Biochemist: How does a small helical protein grip a surface where nonpolar side chains sit among polar groups and exposed strand backbone? That is the problem at this site on prephenate dehydratase from Lactobacillales, and our candidate is a 94-residue minibinder.

The target sequence is: MMKIGYQGVPGSYSETALQEYKHAHKLQDVTAIGYSSFKALIDEIEDGHLDLIVIPVENSTTGLIARTVDLLRYRSLVAIDENYQSIQHYLWGLEKSEINTITEAYSHPEALSQCDTFFANHPHITAKAYEDTAKSAQFIAEEGSIHQAALASKRAGELYGLKQLAASVQTESMNTTRFYIMAPNEKVTLKGDILSLYIETKHESGALAKLLQVFTLFDCNMESLNARPIAGKPFTYGFFMEVDVSKSTVPFELLWQTLEQVSEHLQVLGRFDSALTNKKG

The starting binder is: DDEFDEDDEEFEEFREEFIDFYEEVAREYGFDPDEPELQELLEEMLELMQELYRMFSRRPRGSGRFDPRQMRMMKQLLEQMFRGELEEIAEERQ

Structural biologist: All the structures and outcomes here are computed, and none has been measured. The target offers a helical face around Leu208, Ala209 and Leu212, a strand running through Leu225, Asn226 and Ala227, and the nearby aromatic rings of Phe235, Tyr237 and Phe239. The binder meets them mainly with its second and third helices. Each mutant is compared with the template, meaning the best design so far.

Biochemist: Binder Glu88, in helix 3, only grazes target Ala231 and Lys233. What happens to predicted affinity with E88D?

Structural biologist: It holds steady. Asp88 lies against target Pro234 and Phe235 and hydrogen-bonds to the Phe235 backbone. Binder Glu85 loses its own bond to that backbone, so gains and losses may cancel. The template stays.

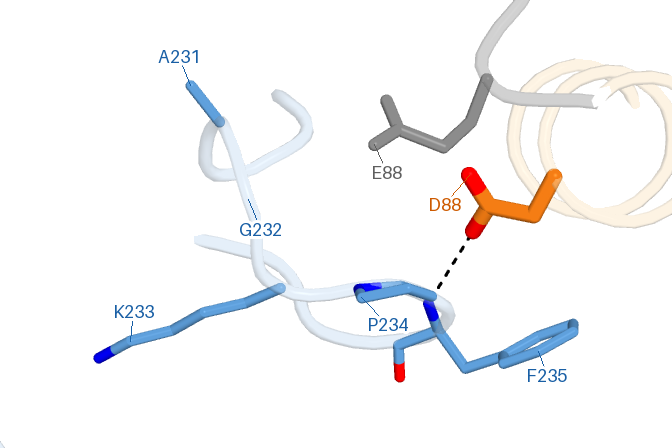
E88D near target Ala231 to Phe235, with the old side chain gray, the new one orange and target residues blue. These views use one predicted model apiece and draw its polar contacts as dashes; the text goes by what most predictions agree on, which may be fewer bonds.

Biochemist: Binder Glu92, further along that helix, has no lasting contact with the target. What's the modelled outcome of E92S?

Structural biologist: No meaningful shift. Serine makes no lasting contact either, so there seems little to gain or lose, and Glu92 stays.

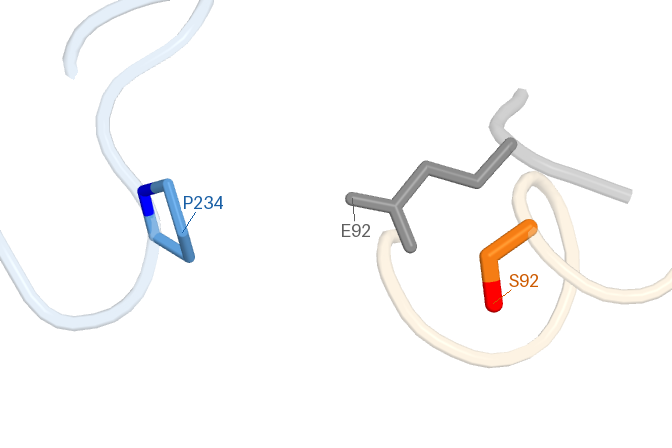
E92S, shown with target Pro234.

Biochemist: In helix 3, binder Leu77 rests on target Leu225, Asn226, Ala227 and Phe239, while Glu85 touches and hydrogen-bonds to Phe235 and Tyr237. True or false: L77F with E85A is predicted to favor binding.

Structural biologist: False; predicted binding is about the same. Phe77 keeps leucine's partners and adds target Leu208, while Ala85 touches Phe235 and bonds to Tyr237 through backbone. The pose shifts, and binder Arg61 loses its salt bridge to target Asp219. The changes could be offsetting each other, and neither is kept.

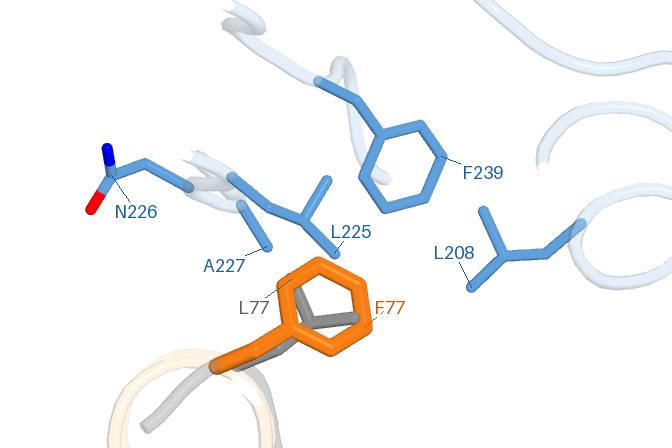
L77F among target Leu208, Leu225, Asn226, Ala227 and Phe239.

Biochemist: With binder Leu77 still on that strand and Phe239, how does computed affinity respond to L77D?

Structural biologist: It falls, and the binder can no longer be placed with confidence. Aspartate would probably shed water to enter a largely nonpolar patch, with no countercharge to repay the cost. Leucine stays.

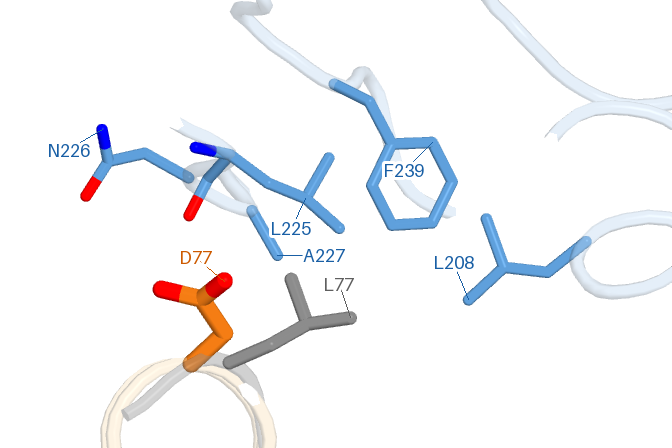
L77D laid onto the earlier design's pose, with target Leu208, Leu225, Asn226, Ala227 and Phe239.

Biochemist: Binder Leu41, in helix 2, touches target Phe235, and Met73, in helix 3, lies along Met222 to Leu225. What's the predicted result of L41S with M73F?

Structural biologist: A reduction, with no reliable pose, so both are dropped. Serine gives up nonpolar surface, and a rigid ring may fit the strand less well than flexible methionine. Either change, or both, could be responsible.

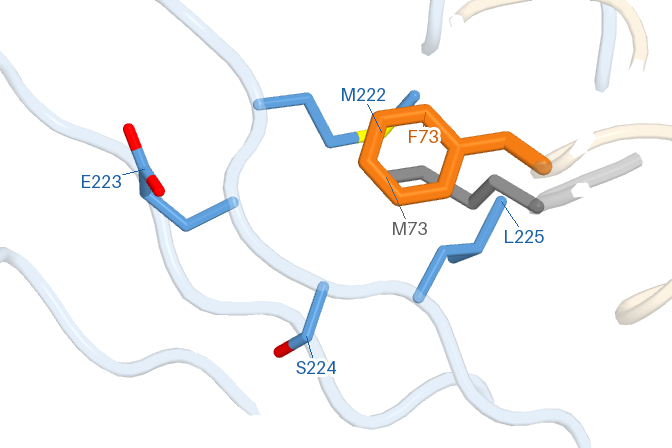
M73F beside target Met222, Glu223, Ser224 and Leu225.

Biochemist: Binder Gly84, in helix 3, just brushes target Pro229. True or false: G84I would favor binding in the model.

Structural biologist: True, by a large margin. Ile84 nestles against target Ala227, Arg228, Pro229 and Tyr237, and binder Met74 now reaches Leu212 and Leu225, although some polar contacts elsewhere disappear. Isoleucine probably fills a space that glycine leaves empty, burying nonpolar surface, and replacing glycine may also steady the helix. This mutant becomes the template.

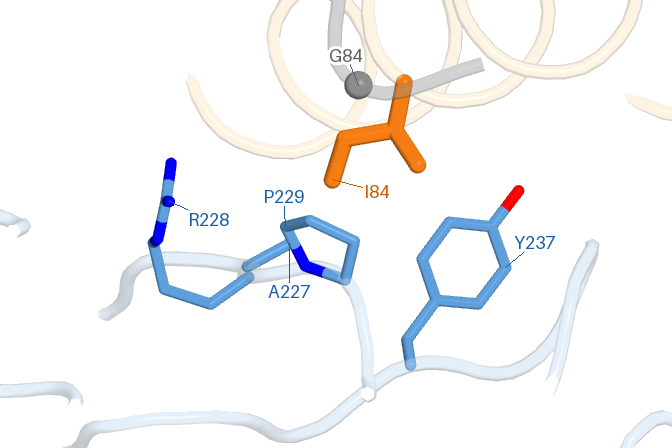
G84I with target Ala227, Arg228, Pro229 and Tyr237.

Biochemist: In this template, near the end of helix 3, binder Glu92 touches target Phe235 and Ile89 has no stable contact. What happens to expected affinity with I89V and E92R together?

Structural biologist: It stays level. Neither new side chain holds on to the target, while binder Arg69 gains a salt bridge to target Glu223. The helix end appears to contribute little, and neither change is carried forward.

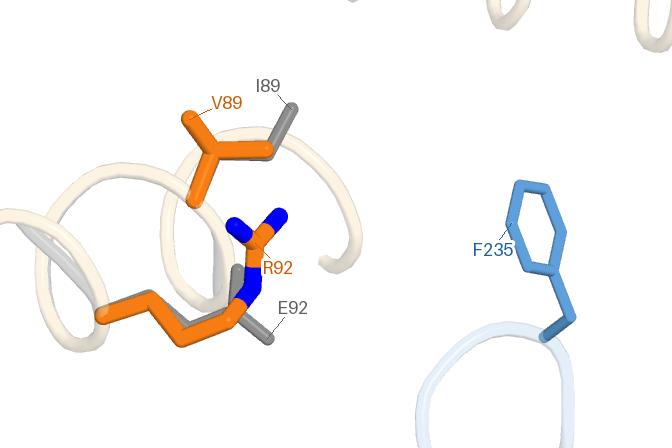
I89V and E92R, shown with target Phe235.

Biochemist: Binder Gln80, in helix 3, hydrogen-bonds to target Asn226 and the Ala227 backbone. What's the computed outcome of Q80E?

Structural biologist: A reduction. Glu80 keeps the same contacts, so those alone don't explain it, though binder Met74 slips off target Leu212 and Leu225. A charged carboxylate may cost more to bury than a neutral amide, and it cannot normally donate a hydrogen bond. Gln80 stays.

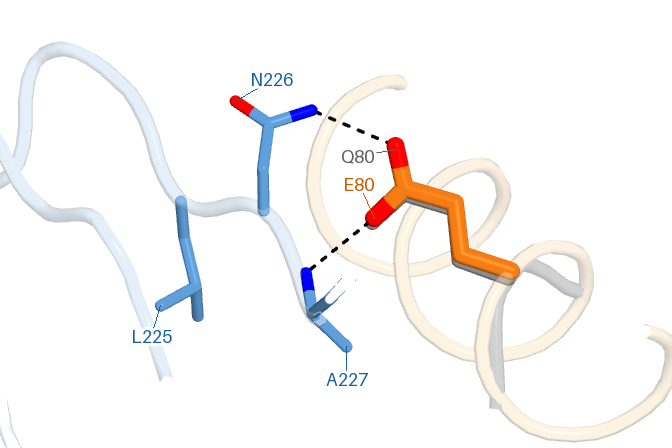
Q80E beside target Leu225, Asn226 and Ala227.

Biochemist: Back to binder Leu77, sitting on target Leu225 to Ala227 and Phe239. True or false: L77K is predicted to favor binding.

Structural biologist: False; it is predicted to disfavor binding severely, and no dependable pose emerges. Both charges fare badly here, while the mutant containing phenylalanine holds level, which suggests that this patch needs a nonpolar partner. Leucine is retained.

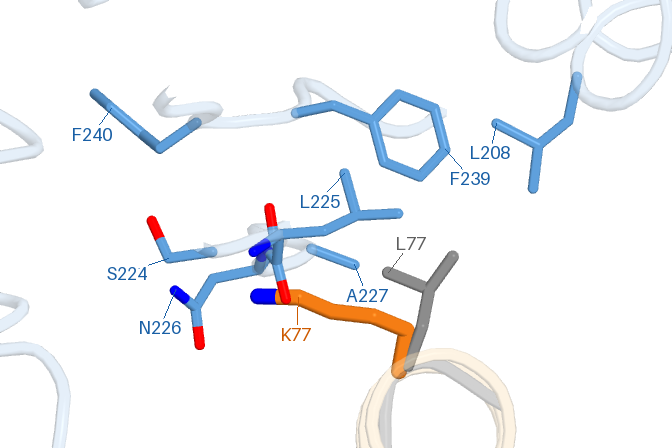
L77K laid onto the earlier design's pose, with target Leu208, Ser224 to Ala227, Phe239 and Phe240.

Biochemist: Binder Arg58 sits in a loop and has no persistent target contact. What does R58Q do to modelled affinity?

Structural biologist: It holds steady. Gln58 doesn't engage the target either, so the charge here probably matters little. The template is unchanged.

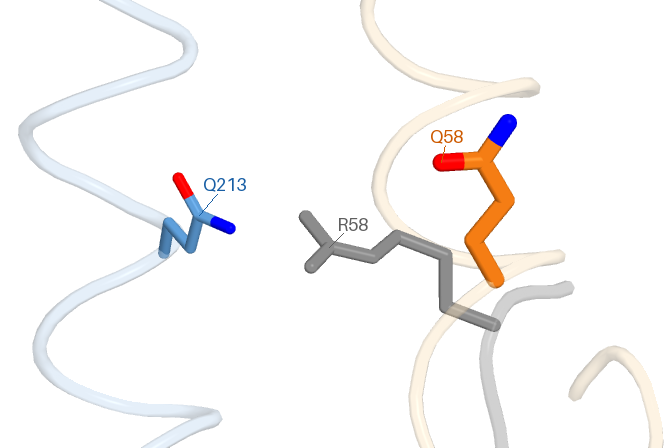
R58Q, shown with target Gln213.

Biochemist: Binder Glu92 still leans on target Phe235. What's the predicted outcome of E92R alone?

Structural biologist: No real shift. Arg92 lets go of Phe235, and the bridge between binder Arg69 and target Glu223 reappears. With serine also neutral earlier, this position looks tolerant. We keep glutamate.

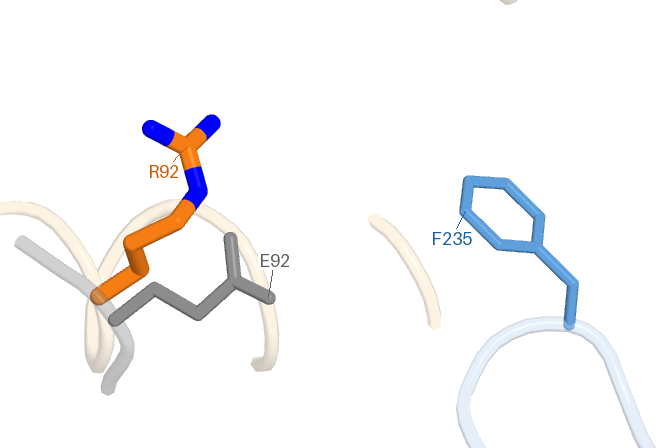
E92R near target Phe235.

Biochemist: Binder Phe56, in helix 2, now contacts target Met222. True or false: F56Y would favor binding in the prediction.

Structural biologist: False; predicted binding is essentially unaffected. Tyr56 loses Met222 and only skims target Leu212 and Thr216. There may be room for a hydroxyl, but it brings no evident benefit, so Phe56 stays.

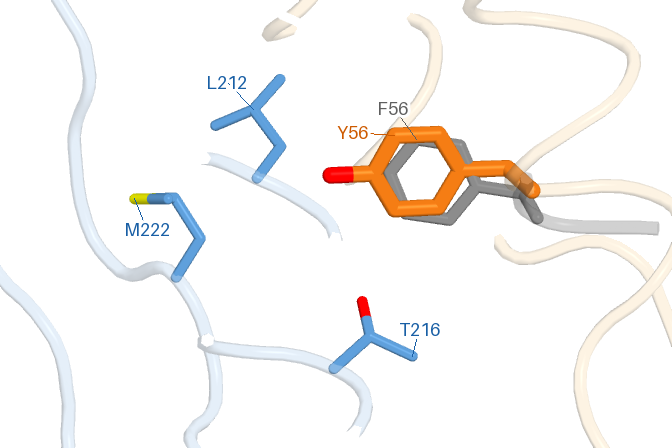
F56Y with target Leu212, Thr216 and Met222.

Biochemist: Binder Gln70, in helix 3, hydrogen-bonds to target Asn221. Where does computed affinity go with Q70M?

Structural biologist: It stays about where it is. Met70 gives up the hydrogen bond and settles against target Met222, plausibly an even trade of polar for nonpolar contact. Glutamine remains.

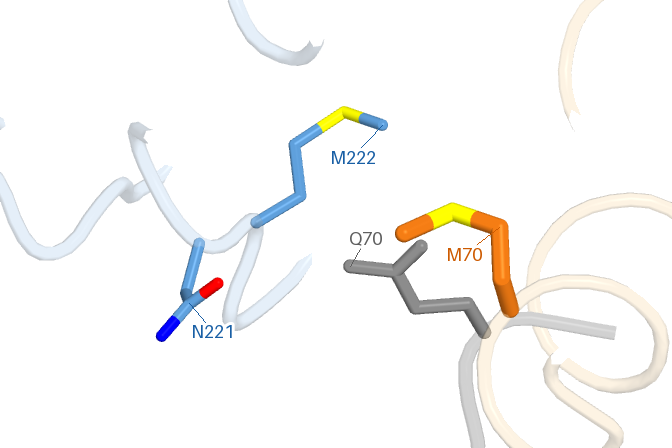
Q70M beside target Asn221 and Met222.

Biochemist: Binder Glu85 lies against target Phe235 and Tyr237 and hydrogen-bonds to the tyrosine. What's the modelled outcome of E85D?

Structural biologist: An improvement, and this becomes the template. Asp85 has the same partners, so the contacts offer no clear explanation. A shorter side chain might give up less freedom in making that bond. Binder Arg69 also bridges to target Glu223, but it does so in mutants that gain nothing, too.

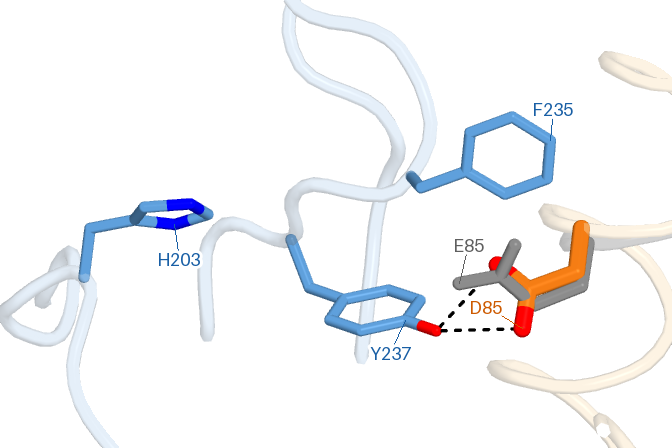
E85D with target His203, Phe235 and Tyr237.

Biochemist: Binder Met55, in helix 2, touches target Ala209 and Gln213, while Phe66, in a loop, has no regular target contact. True or false: M55V with F66K is expected to favor binding.

Structural biologist: True, and both enter the template. Val55 keeps those partners and adds target Leu212, binder Leu52 regains Leu208, and Lys66 stays clear of the target. Compact valine may let the helices sit more snugly, and lysine may suit a solvent-facing loop, but we can't apportion the credit.

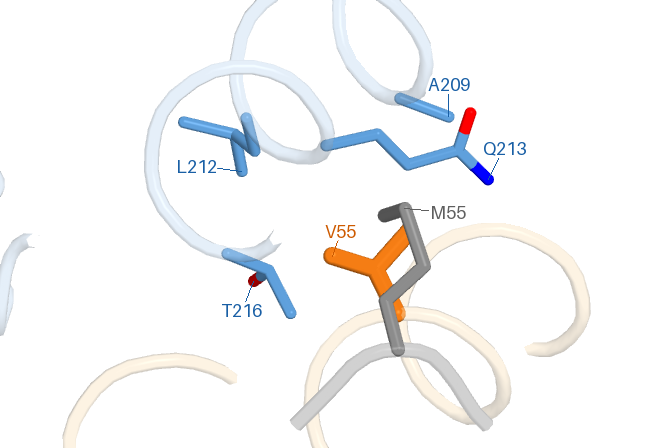
M55V against target Ala209, Leu212, Gln213 and Thr216.

Biochemist: Binder Leu48, in helix 2, makes only glancing contact with target Leu208. What happens to predicted affinity with L48E?

Structural biologist: It holds steady. Glu48 merely brushes target Leu208 and Ala209, and binder Met81 loses contact with Phe239. At this margin the charge can probably remain in water. Leu48 stays.

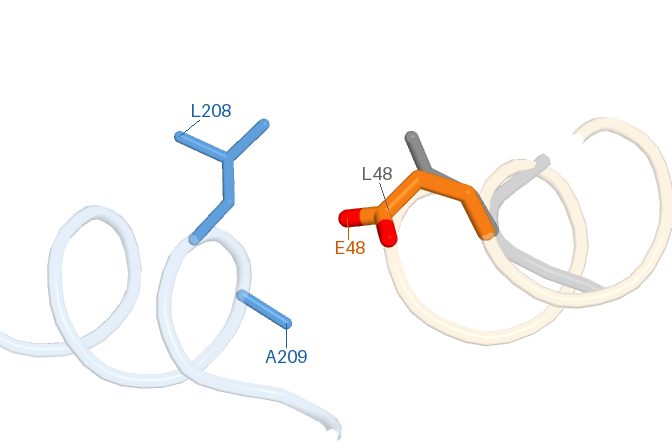
L48E near target Leu208 and Ala209.

Biochemist: Which design comes out best overall?

Structural biologist: The one carrying M55V, F66K, G84I and E85D. It is predicted to bind far better than the starting design, with a confidently modelled interface.

Its sequence is: DDEFDEDDEEFEEFREEFIDFYEEVAREYGFDPDEPELQELLEEMLELMQELYRVFSRRPRGSGRKDPRQMRMMKQLLEQMFRIDLEEIAEERQ

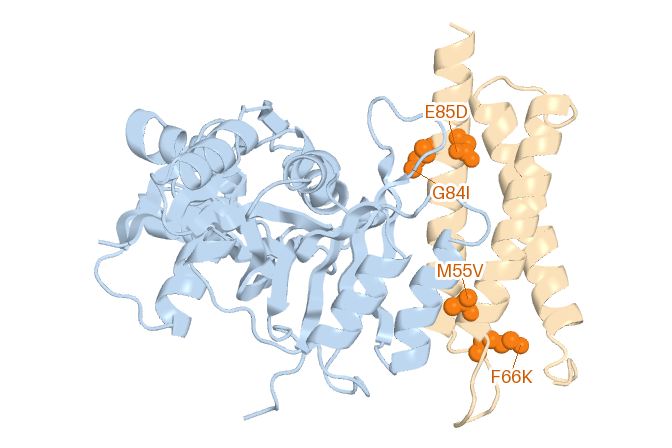
The final complex, with the target pale blue, the binder pale orange and side chains that differ from the start as orange spheres.

Biochemist: So what does this target want from a binder?

Structural biologist: The predictions favor a helix 3 that lays nonpolar side chains along the target's strand and aromatic rings. Binder position 84 gives the clearest gain, with isoleucine against target Pro229 and Tyr237. Position 77 needs a hydrophobic residue such as leucine over target Leu225 and Phe239, flanked by binder Met73 and Met81. Among the polar contacts, the predictions prefer neutral glutamine at binder position 80, facing target Asn226 and Ala227, and aspartate over glutamate at 85, facing Tyr237.

On helix 2, binder Leu52, Val55 and Phe56 cover the target's helical face, though valine's advantage is seen only together with Lys66. Binder positions 48, 58, 70, 88 and 92 tolerate the changes tried. The predictions argue against either charge at 77, a carboxylate at 80, bare glycine at 84, and the pairing of serine at 41 with phenylalanine at 73.